This review concerns the DUF1667 domain-containing protein from an Oscillospiraceae bacterium.

Target sequence: MNRELTCIICPKGCLLRVEGNESDLIATGNACPRGAQYAKQECTNPVRTLTTVLRVSNRCDTMVAVKTLRPIPKAAIPAAMAQLRNITVTAPVSIGDTVLDDLFGSPVVVTKGAE

Starting template, an antibody Fv with each chain numbered sequentially: VH: QVQLQQSDAELVKPGASVKISCKASGYTNTNKIMHWVKQKPEQGLEWIGYIQIEFGMIKYNEKFKGKATLTADKSSSTAYMQLNSLTSEDSAVYFCKMGAFKYWGQGTTLTVSS VL: DIVMTQSQKFMSTSLGNRVSVTCKASQNILKLLAWFQQKPGQSPKTLIYSAKKRFSGVPDRFTGSGSGTDFTLTINNVQSEDLAEYFCQQGYSDPLTFGGGTKLEIK

Structure prediction before any mutation:
Amino acid sequence: MNRELTCIICPKGCLLRVEGNESDLIATGNACPRGAQYAKQECTNPVRTLTTVLRVSNRCDTMVAVKTLRPIPKAAIPAAMAQLRNITVTAPVSIGDTVLDDLFGSPVVVTKGAE
Amino acid sequence: QVQLQQSDAELVKPGASVKISCKASGYTNTNKIMHWVKQKPEQGLEWIGYIQIEFGMIKYNEKFKGKATLTADKSSSTAYMQLNSLTSEDSAVYFCKMGAFKYWGQGTTLTVSS
Amino acid sequence: DIVMTQSQKFMSTSLGNRVSVTCKASQNILKLLAWFQQKPGQSPKTLIYSAKKRFSGVPDRFTGSGSGTDFTLTINNVQSEDLAEYFCQQGYSDPLTFGGGTKLEIK
């Protein structure tokens, strides 16, 4: 592996370089240890926080905002969205309510509710 | 009617390795997360880590990195936990758990004795 | 790490009474808390998840309450089969941590 990427951990935006095989990766160009960890994670097992909206079944034209509490596998996002498209919530819904206990390694929680 | 079936109890010598299995049945979607939990006699429960069976994402409790190795076979919906360099401190009942908070396996007793 | 504290390690009660098992988180965990029952020699069984949601097949005499840092499992009309240890677990942050447990004895 020989890959370049931009660090997104802080505003510095370090240009990172990852070299080696997956069992022995070396990351350079980072200003802090978190940049090296980010570079290795992104090149082997990328993760993302998923955010979306869900329809409220007992309200007209009302949506709630939700997110995964923790990052989930990037490769799982299409399957995660397919599962979420089939979910509606019933008002009232409060910030912090759990919509799903486990979506590919994370709960899904409400970030904007509906009365 | 999700069922989690774990492999049988193990009696092993210090320094050996063991591989405990957990097969899930009755769970039909791709969102299969298998957690592993350690329980020592008269002590609490410790979370070891999880593996996402379909996509292979793994997360370890830092305390168990190097001790435990999690793997899975997605075609059989089976998760595995290998424990290395066994000592008496590894003697415990080990549980698999699926659905974050919902389904528990029956437990696998590991006894490490010389 | 989030510390989950069950301040009472042992509780004793009589049949038909109401008991409350408490669990305190060292930080806000929203509603991401589960309660488990473990009878002697058995694996844990899930009672409550998401702080208040009863798992399938769990009698309605088991109820969960709380959010944030303070959580309670309430057992109404205690039955002889409720002789068990009760654990909480947070699902908010890795590592996922458990309370130390509360053993319920029935006199």

The structures and binding outcomes described here were all computed, the outcomes from predicted interface scores, and none has been measured.

### Heavy-chain Thr30Leu

Thr30, in CDR-H1 of the heavy chain, only grazed the target's Ala79 and Phe104. Replacing it with leucine was predicted to leave binding essentially unchanged, so the template stayed as it was. Leu30 did settle against Phe104, as a greasy side chain might, but light-chain Ser50 lost its hydrogen bond to the target's Asp101, which may have offset the gain.

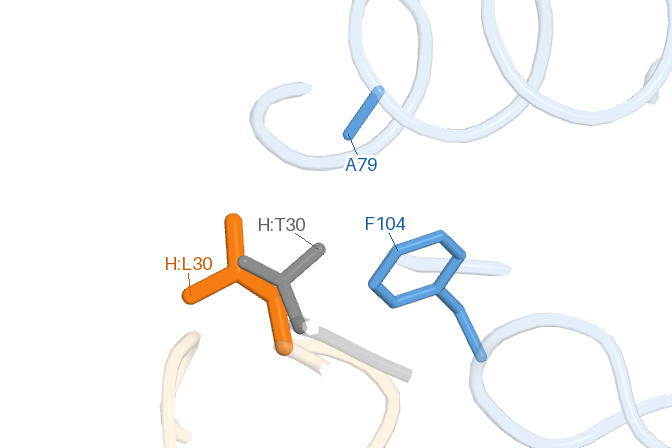
Heavy-chain Thr30Leu beside the target's Ala79 and Phe104, with the old side chain in gray, the new one in orange and the target's residues in blue. Throughout, dashed lines are the polar contacts of just the one model drawn; a bond that most other predictions lack is treated as absent in the text.

### Light-chain Leu32Ser

Leu32, in CDR-L1 of the light chain, lay against the target's Thr98 and Pro107. With serine there, the design was less likely to bind, by the model, and the template was kept. Ser32 made only marginal contact with Leu69 and Thr98. The likely reason is that serine is too small and polar to replace leucine's hydrophobic contact.

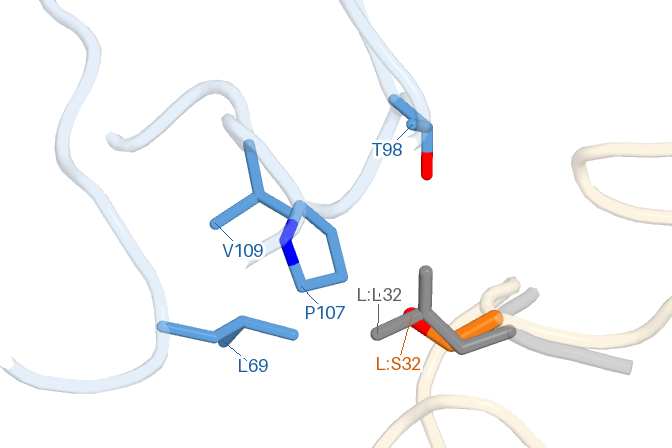
Light-chain Leu32Ser, with the target's Leu69, Thr98, Pro107 and Val109.

### Light-chain Leu32Phe

The same leucine, with its contacts to Thr98 and Pro107, was next exchanged for phenylalanine. The substitution was computed to be highly unfavorable and was not carried forward. The model gave no reliable placement for Phe32, so its contacts cannot be read; the bulk of the aromatic ring may be more than this site accepts.

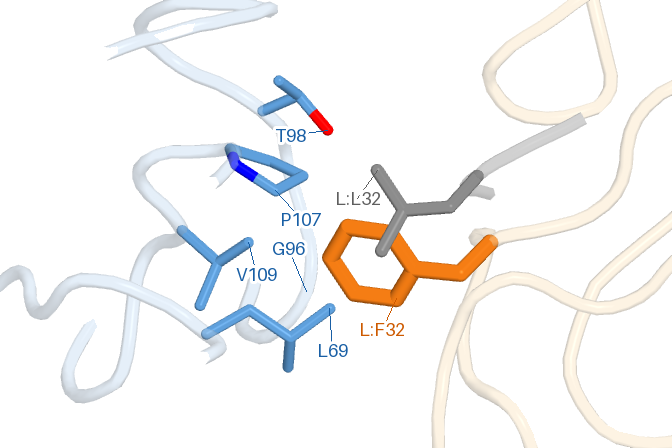
Light-chain Leu32Phe, with the target's Leu69, Gly96, Thr98, Pro107 and Val109.

### Heavy-chain Phe55Pro / light-chain Tyr49Leu

Phe55, in CDR-H2, covered the target's Ala75, Ala76 and Phe104, while light-chain Tyr49, a framework residue, rested on Asp101. Changing both together was predicted to weaken binding severely, and the template remained in place. Neither new side chain had a trustworthy position. Losing the aromatic surface of Phe55 may have contributed, but the pair cannot be separated.

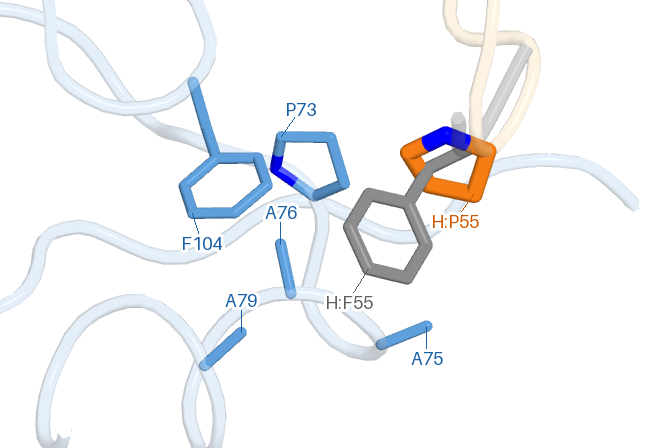
Heavy-chain Phe55Pro, with the target's Pro73, Ala75, Ala76, Ala79 and Phe104.

### Light-chain Leu32Trp

Position 32 of the light chain, where leucine met Thr98 and Pro107, was then given tryptophan. The modelled interaction became far weaker, so leucine was retained. Again the new side chain could not be placed with confidence. Tryptophan is larger still than phenylalanine, and excess size is a reasonable suspicion for both.

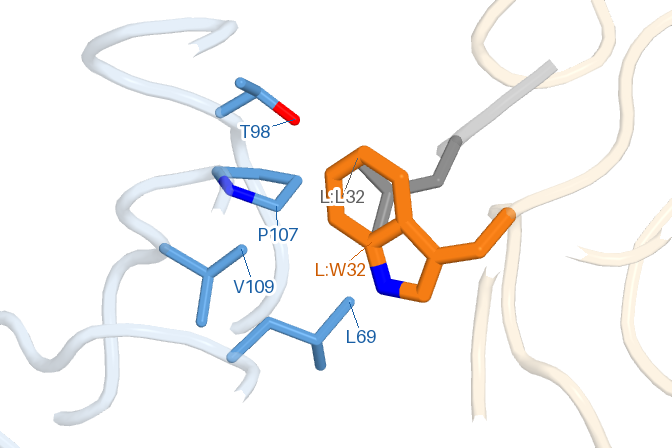
Light-chain Leu32Trp, with the target's Leu69, Thr98, Pro107 and Val109.

### Light-chain Leu30Asn

Leu30, also in CDR-L1, had only slight contact with the target's Gly96. Substituting asparagine was predicted to destabilize the complex, and the template did not change. Asn30 touched Gly96 just as lightly as leucine had, so the contacts do not explain the loss.

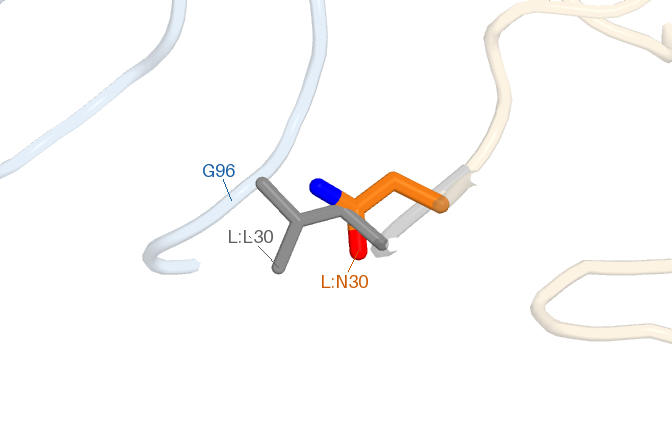
Light-chain Leu30Asn beside the target's Gly96.

### Heavy-chain Thr30Leu / light-chain Asp94Glu

Here Thr30Leu returned, with Thr30 still only skimming Ala79 and Phe104, alongside a change at light-chain Asp94 in CDR-L3, which scarcely met the target's Arg70. The pair was predicted to strengthen binding, and this design became the template. Leu30 again lay on Phe104, while Glu94 formed a salt bridge with Arg70. Since Thr30Leu alone had made little difference, the longer acid is the likelier contributor, though it was not tested by itself.

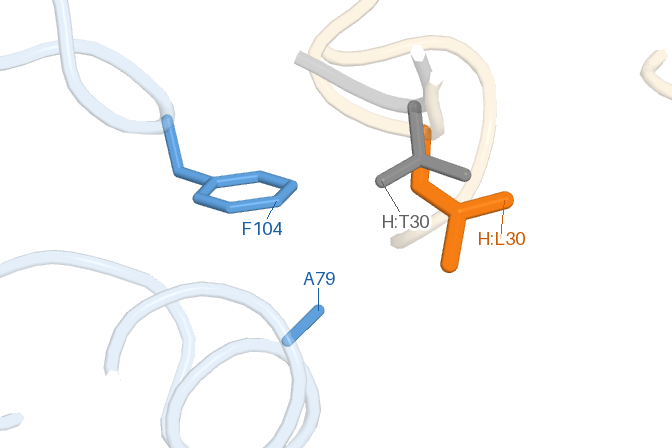
Heavy-chain Thr30Leu in the paired design, with the target's Ala79 and Phe104.

### Heavy-chain Asn31His / light-chain Gly91Ile

In CDR-H1, Asn31 hydrogen-bonded to the backbone of the target's Asp102 and Phe104 and also lay on Phe104. In CDR-L3, Gly91 made a backbone hydrogen bond to Arg70. Replacing both made the design less likely to bind, by the model, and neither change was kept. His31 held only its packing on Phe104; Ile91 kept the backbone bond and added contacts with Asp101 and Pro107. The missing Asn31 hydrogen bonds are a plausible cause, but the two changes were not isolated.

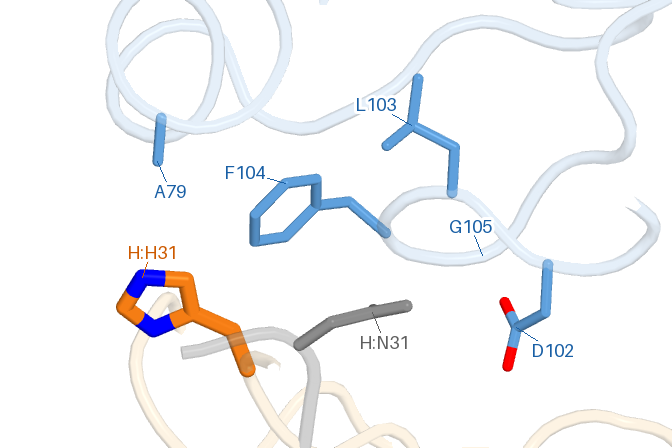
Heavy-chain Asn31His, with the target's Ala79, Asp102, Leu103, Phe104 and Gly105.

### Heavy-chain Asn29Ser / heavy-chain Gln52Leu

Asn29, in CDR-H1, had no steady contact with the target, and Gln52, in CDR-H2, only brushed Phe104. Together the substitutions were computed to be favorable, and the design carrying both became the template. Ser29 still met nothing steadily, whereas Leu52 nestled against Pro73 and Phe104. Added hydrophobic contact from Leu52 may account for the gain, although a contribution from Ser29 cannot be excluded.

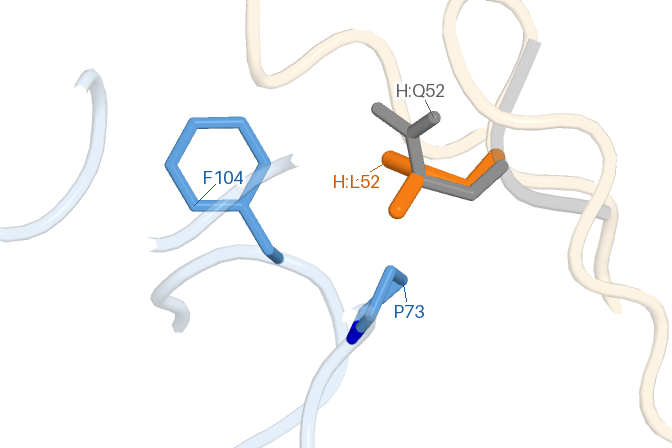
Heavy-chain Gln52Leu, with the target's Pro73 and Phe104.

### Heavy-chain Leu52Ile / light-chain Tyr92Glu

Leu52 now touched Pro73 and Phe104, while light-chain Tyr92, in CDR-L3, covered the target's Leu69 and made a backbone hydrogen bond to Arg70. Changing both weakened the modelled interaction, so the template was left alone. Ile52 and Glu92 reproduced all of those contacts, and the listed interactions therefore offer no clear explanation.

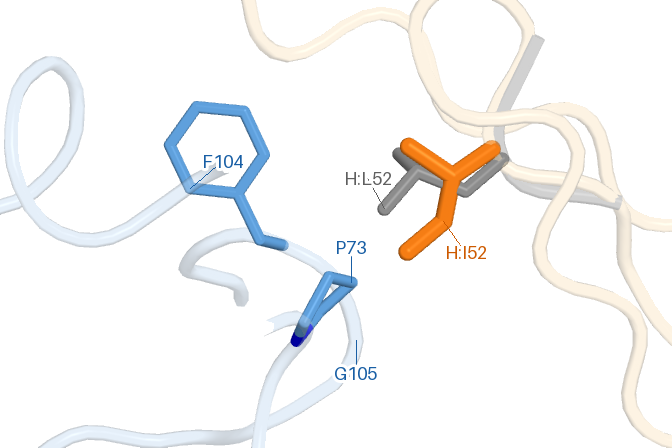
Heavy-chain Leu52Ile, with the target's Pro73, Phe104 and Gly105.

### Heavy-chain Leu52Gln / light-chain Lys31Tyr

This design put glutamine back in place of Leu52, which packed on Pro73 and Phe104, and replaced light-chain Lys31 of CDR-L1, which held a salt bridge with the target's Asp97. Predicted binding was about level with the template, which was retained. Gln52 touched the same two residues and added a hydrogen bond to the backbone of Phe104; Tyr31 lost the salt bridge and met its neighbors only weakly. Gains and losses may have balanced.

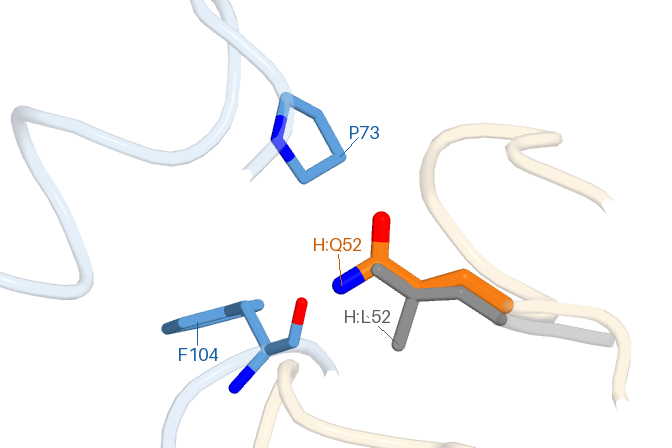
Heavy-chain Leu52Gln, with the target's Pro73 and Phe104.

### Heavy-chain Ile33Val

Ile33, in CDR-H1, had come to make only faint contact with the target's Asp102 and Gly105. Valine in its place was predicted to stabilize the complex, and the design became the template. Val33 packed on Asp102, Phe104 and Gly105, and heavy-chain Lys102 gained a salt bridge with the target's Asp101. The slightly smaller side chain may simply fit better here.

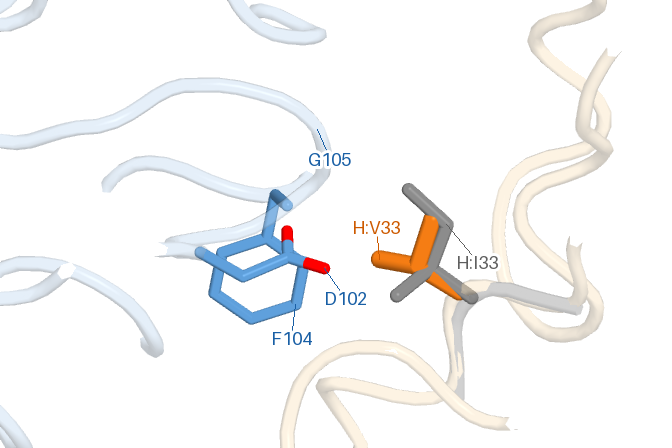
Heavy-chain Ile33Val, with the target's Asp102, Phe104 and Gly105.

### Heavy-chain Asn31Phe / light-chain Tyr49Pro

Asn31 still hydrogen-bonded to the backbone of Asp102 and Phe104 and packed on Leu103 and Phe104; light-chain Tyr49 now had little contact with Asp101. Substituting both was computed to be unfavorable, and the template stood. Phe31 lay on Ala79 and Phe104 without the hydrogen bonds, and Pro49 met Asp101 as weakly as tyrosine had. Lost polar contact at position 31 is a likely factor, not an isolated one.

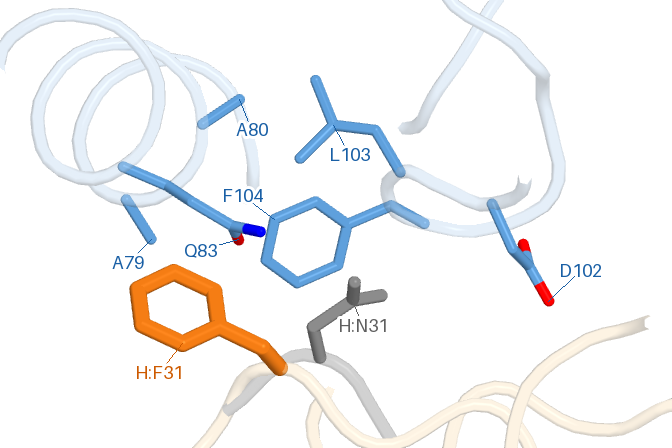
Heavy-chain Asn31Phe, with the target's Ala79, Ala80, Gln83, Asp102, Leu103 and Phe104.

### Light-chain Leu32Ile

Leu32 of the light chain, still resting on Thr98 and Pro107, was exchanged for isoleucine. The model expected no meaningful change in binding, and leucine was kept. Ile32 held Pro107 but not Thr98. Its similar size and greasiness probably explain why it was tolerated.

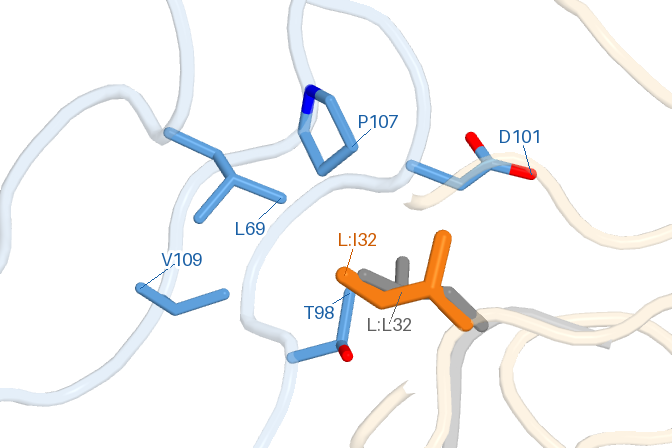
Light-chain Leu32Ile, with the target's Leu69, Thr98, Asp101, Pro107 and Val109.

### Heavy-chain Asn31Lys

Asn31, with its hydrogen bonds to the backbone of Asp102 and Phe104 and its packing on Leu103 and Phe104, was replaced alone by lysine. This was predicted to weaken binding, and asparagine was retained. Lys31 had only slight contact with Gln83 and Phe104, and neighboring Leu30 lost its hold on Phe104. The loss of the asparagine's contacts is the probable reason.

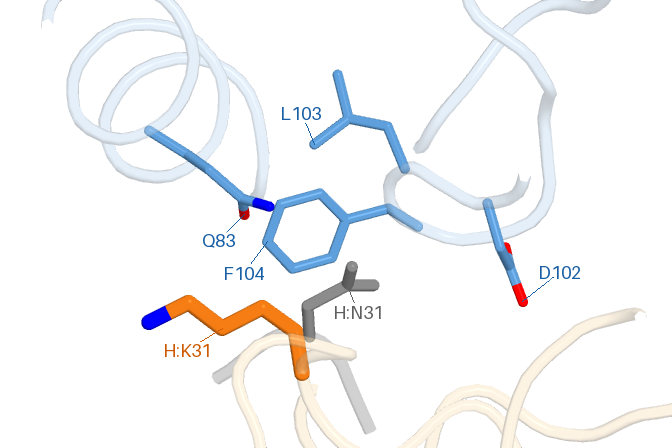
Heavy-chain Asn31Lys, with the target's Gln83, Asp102, Leu103 and Phe104.

### The final design

The best design overall was the one completed by Ile33Val. It carries heavy-chain Asn29Ser, Thr30Leu, Ile33Val and Gln52Leu with light-chain Asp94Glu, and is predicted to bind far more strongly than the starting design.

Final sequence: VH: QVQLQQSDAELVKPGASVKISCKASGYTSLNKVMHWVKQKPEQGLEWIGYILIEFGMIKYNEKFKGKATLTADKSSSTAYMQLNSLTSEDSAVYFCKMGAFKYWGQGTTLTVSS VL: DIVMTQSQKFMSTSLGNRVSVTCKASQNILKLLAWFQQKPGQSPKTLIYSAKKRFSGVPDRFTGSGSGTDFTLTINNVQSEDLAEYFCQQGYSEPLTFGGGTKLEIK

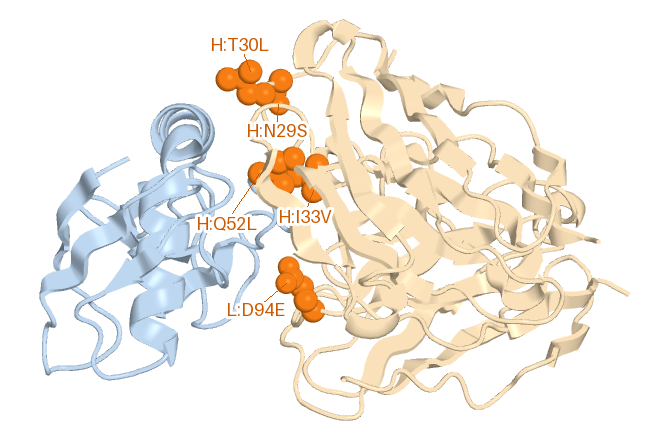
The whole final complex, with the target in pale blue, the binder in pale orange and the side chains that differ from the start shown as orange spheres.

### What this target wants from a binder

The predictions favor a heavy chain built around the target's Phe104. Position 31 should stay asparagine: histidine, phenylalanine and lysine all fared worse, though only lysine was tested alone. Position 33 favors compact valine over isoleucine. Leucine suits position 52, but glutamine may serve too, since it came out level when paired with Lys31Tyr. Leucine at 30 touches Phe104 yet brought little by itself. Phe55 is worth keeping for its broad hydrophobic contact, although its only replacement was tested in a pair.

On the light chain, position 32 needs a mid-sized aliphatic side chain: leucine or isoleucine, not small, polar serine or a bulky aromatic. Leucine at 30 is preferred to asparagine, for reasons the contacts do not show. Glutamate at 94 offers a charge partner for Arg70, and Lys31 offers one for Asp97, though neither effect was isolated. Gly91 and Tyr92 are best left alone until their substitutions are tested singly.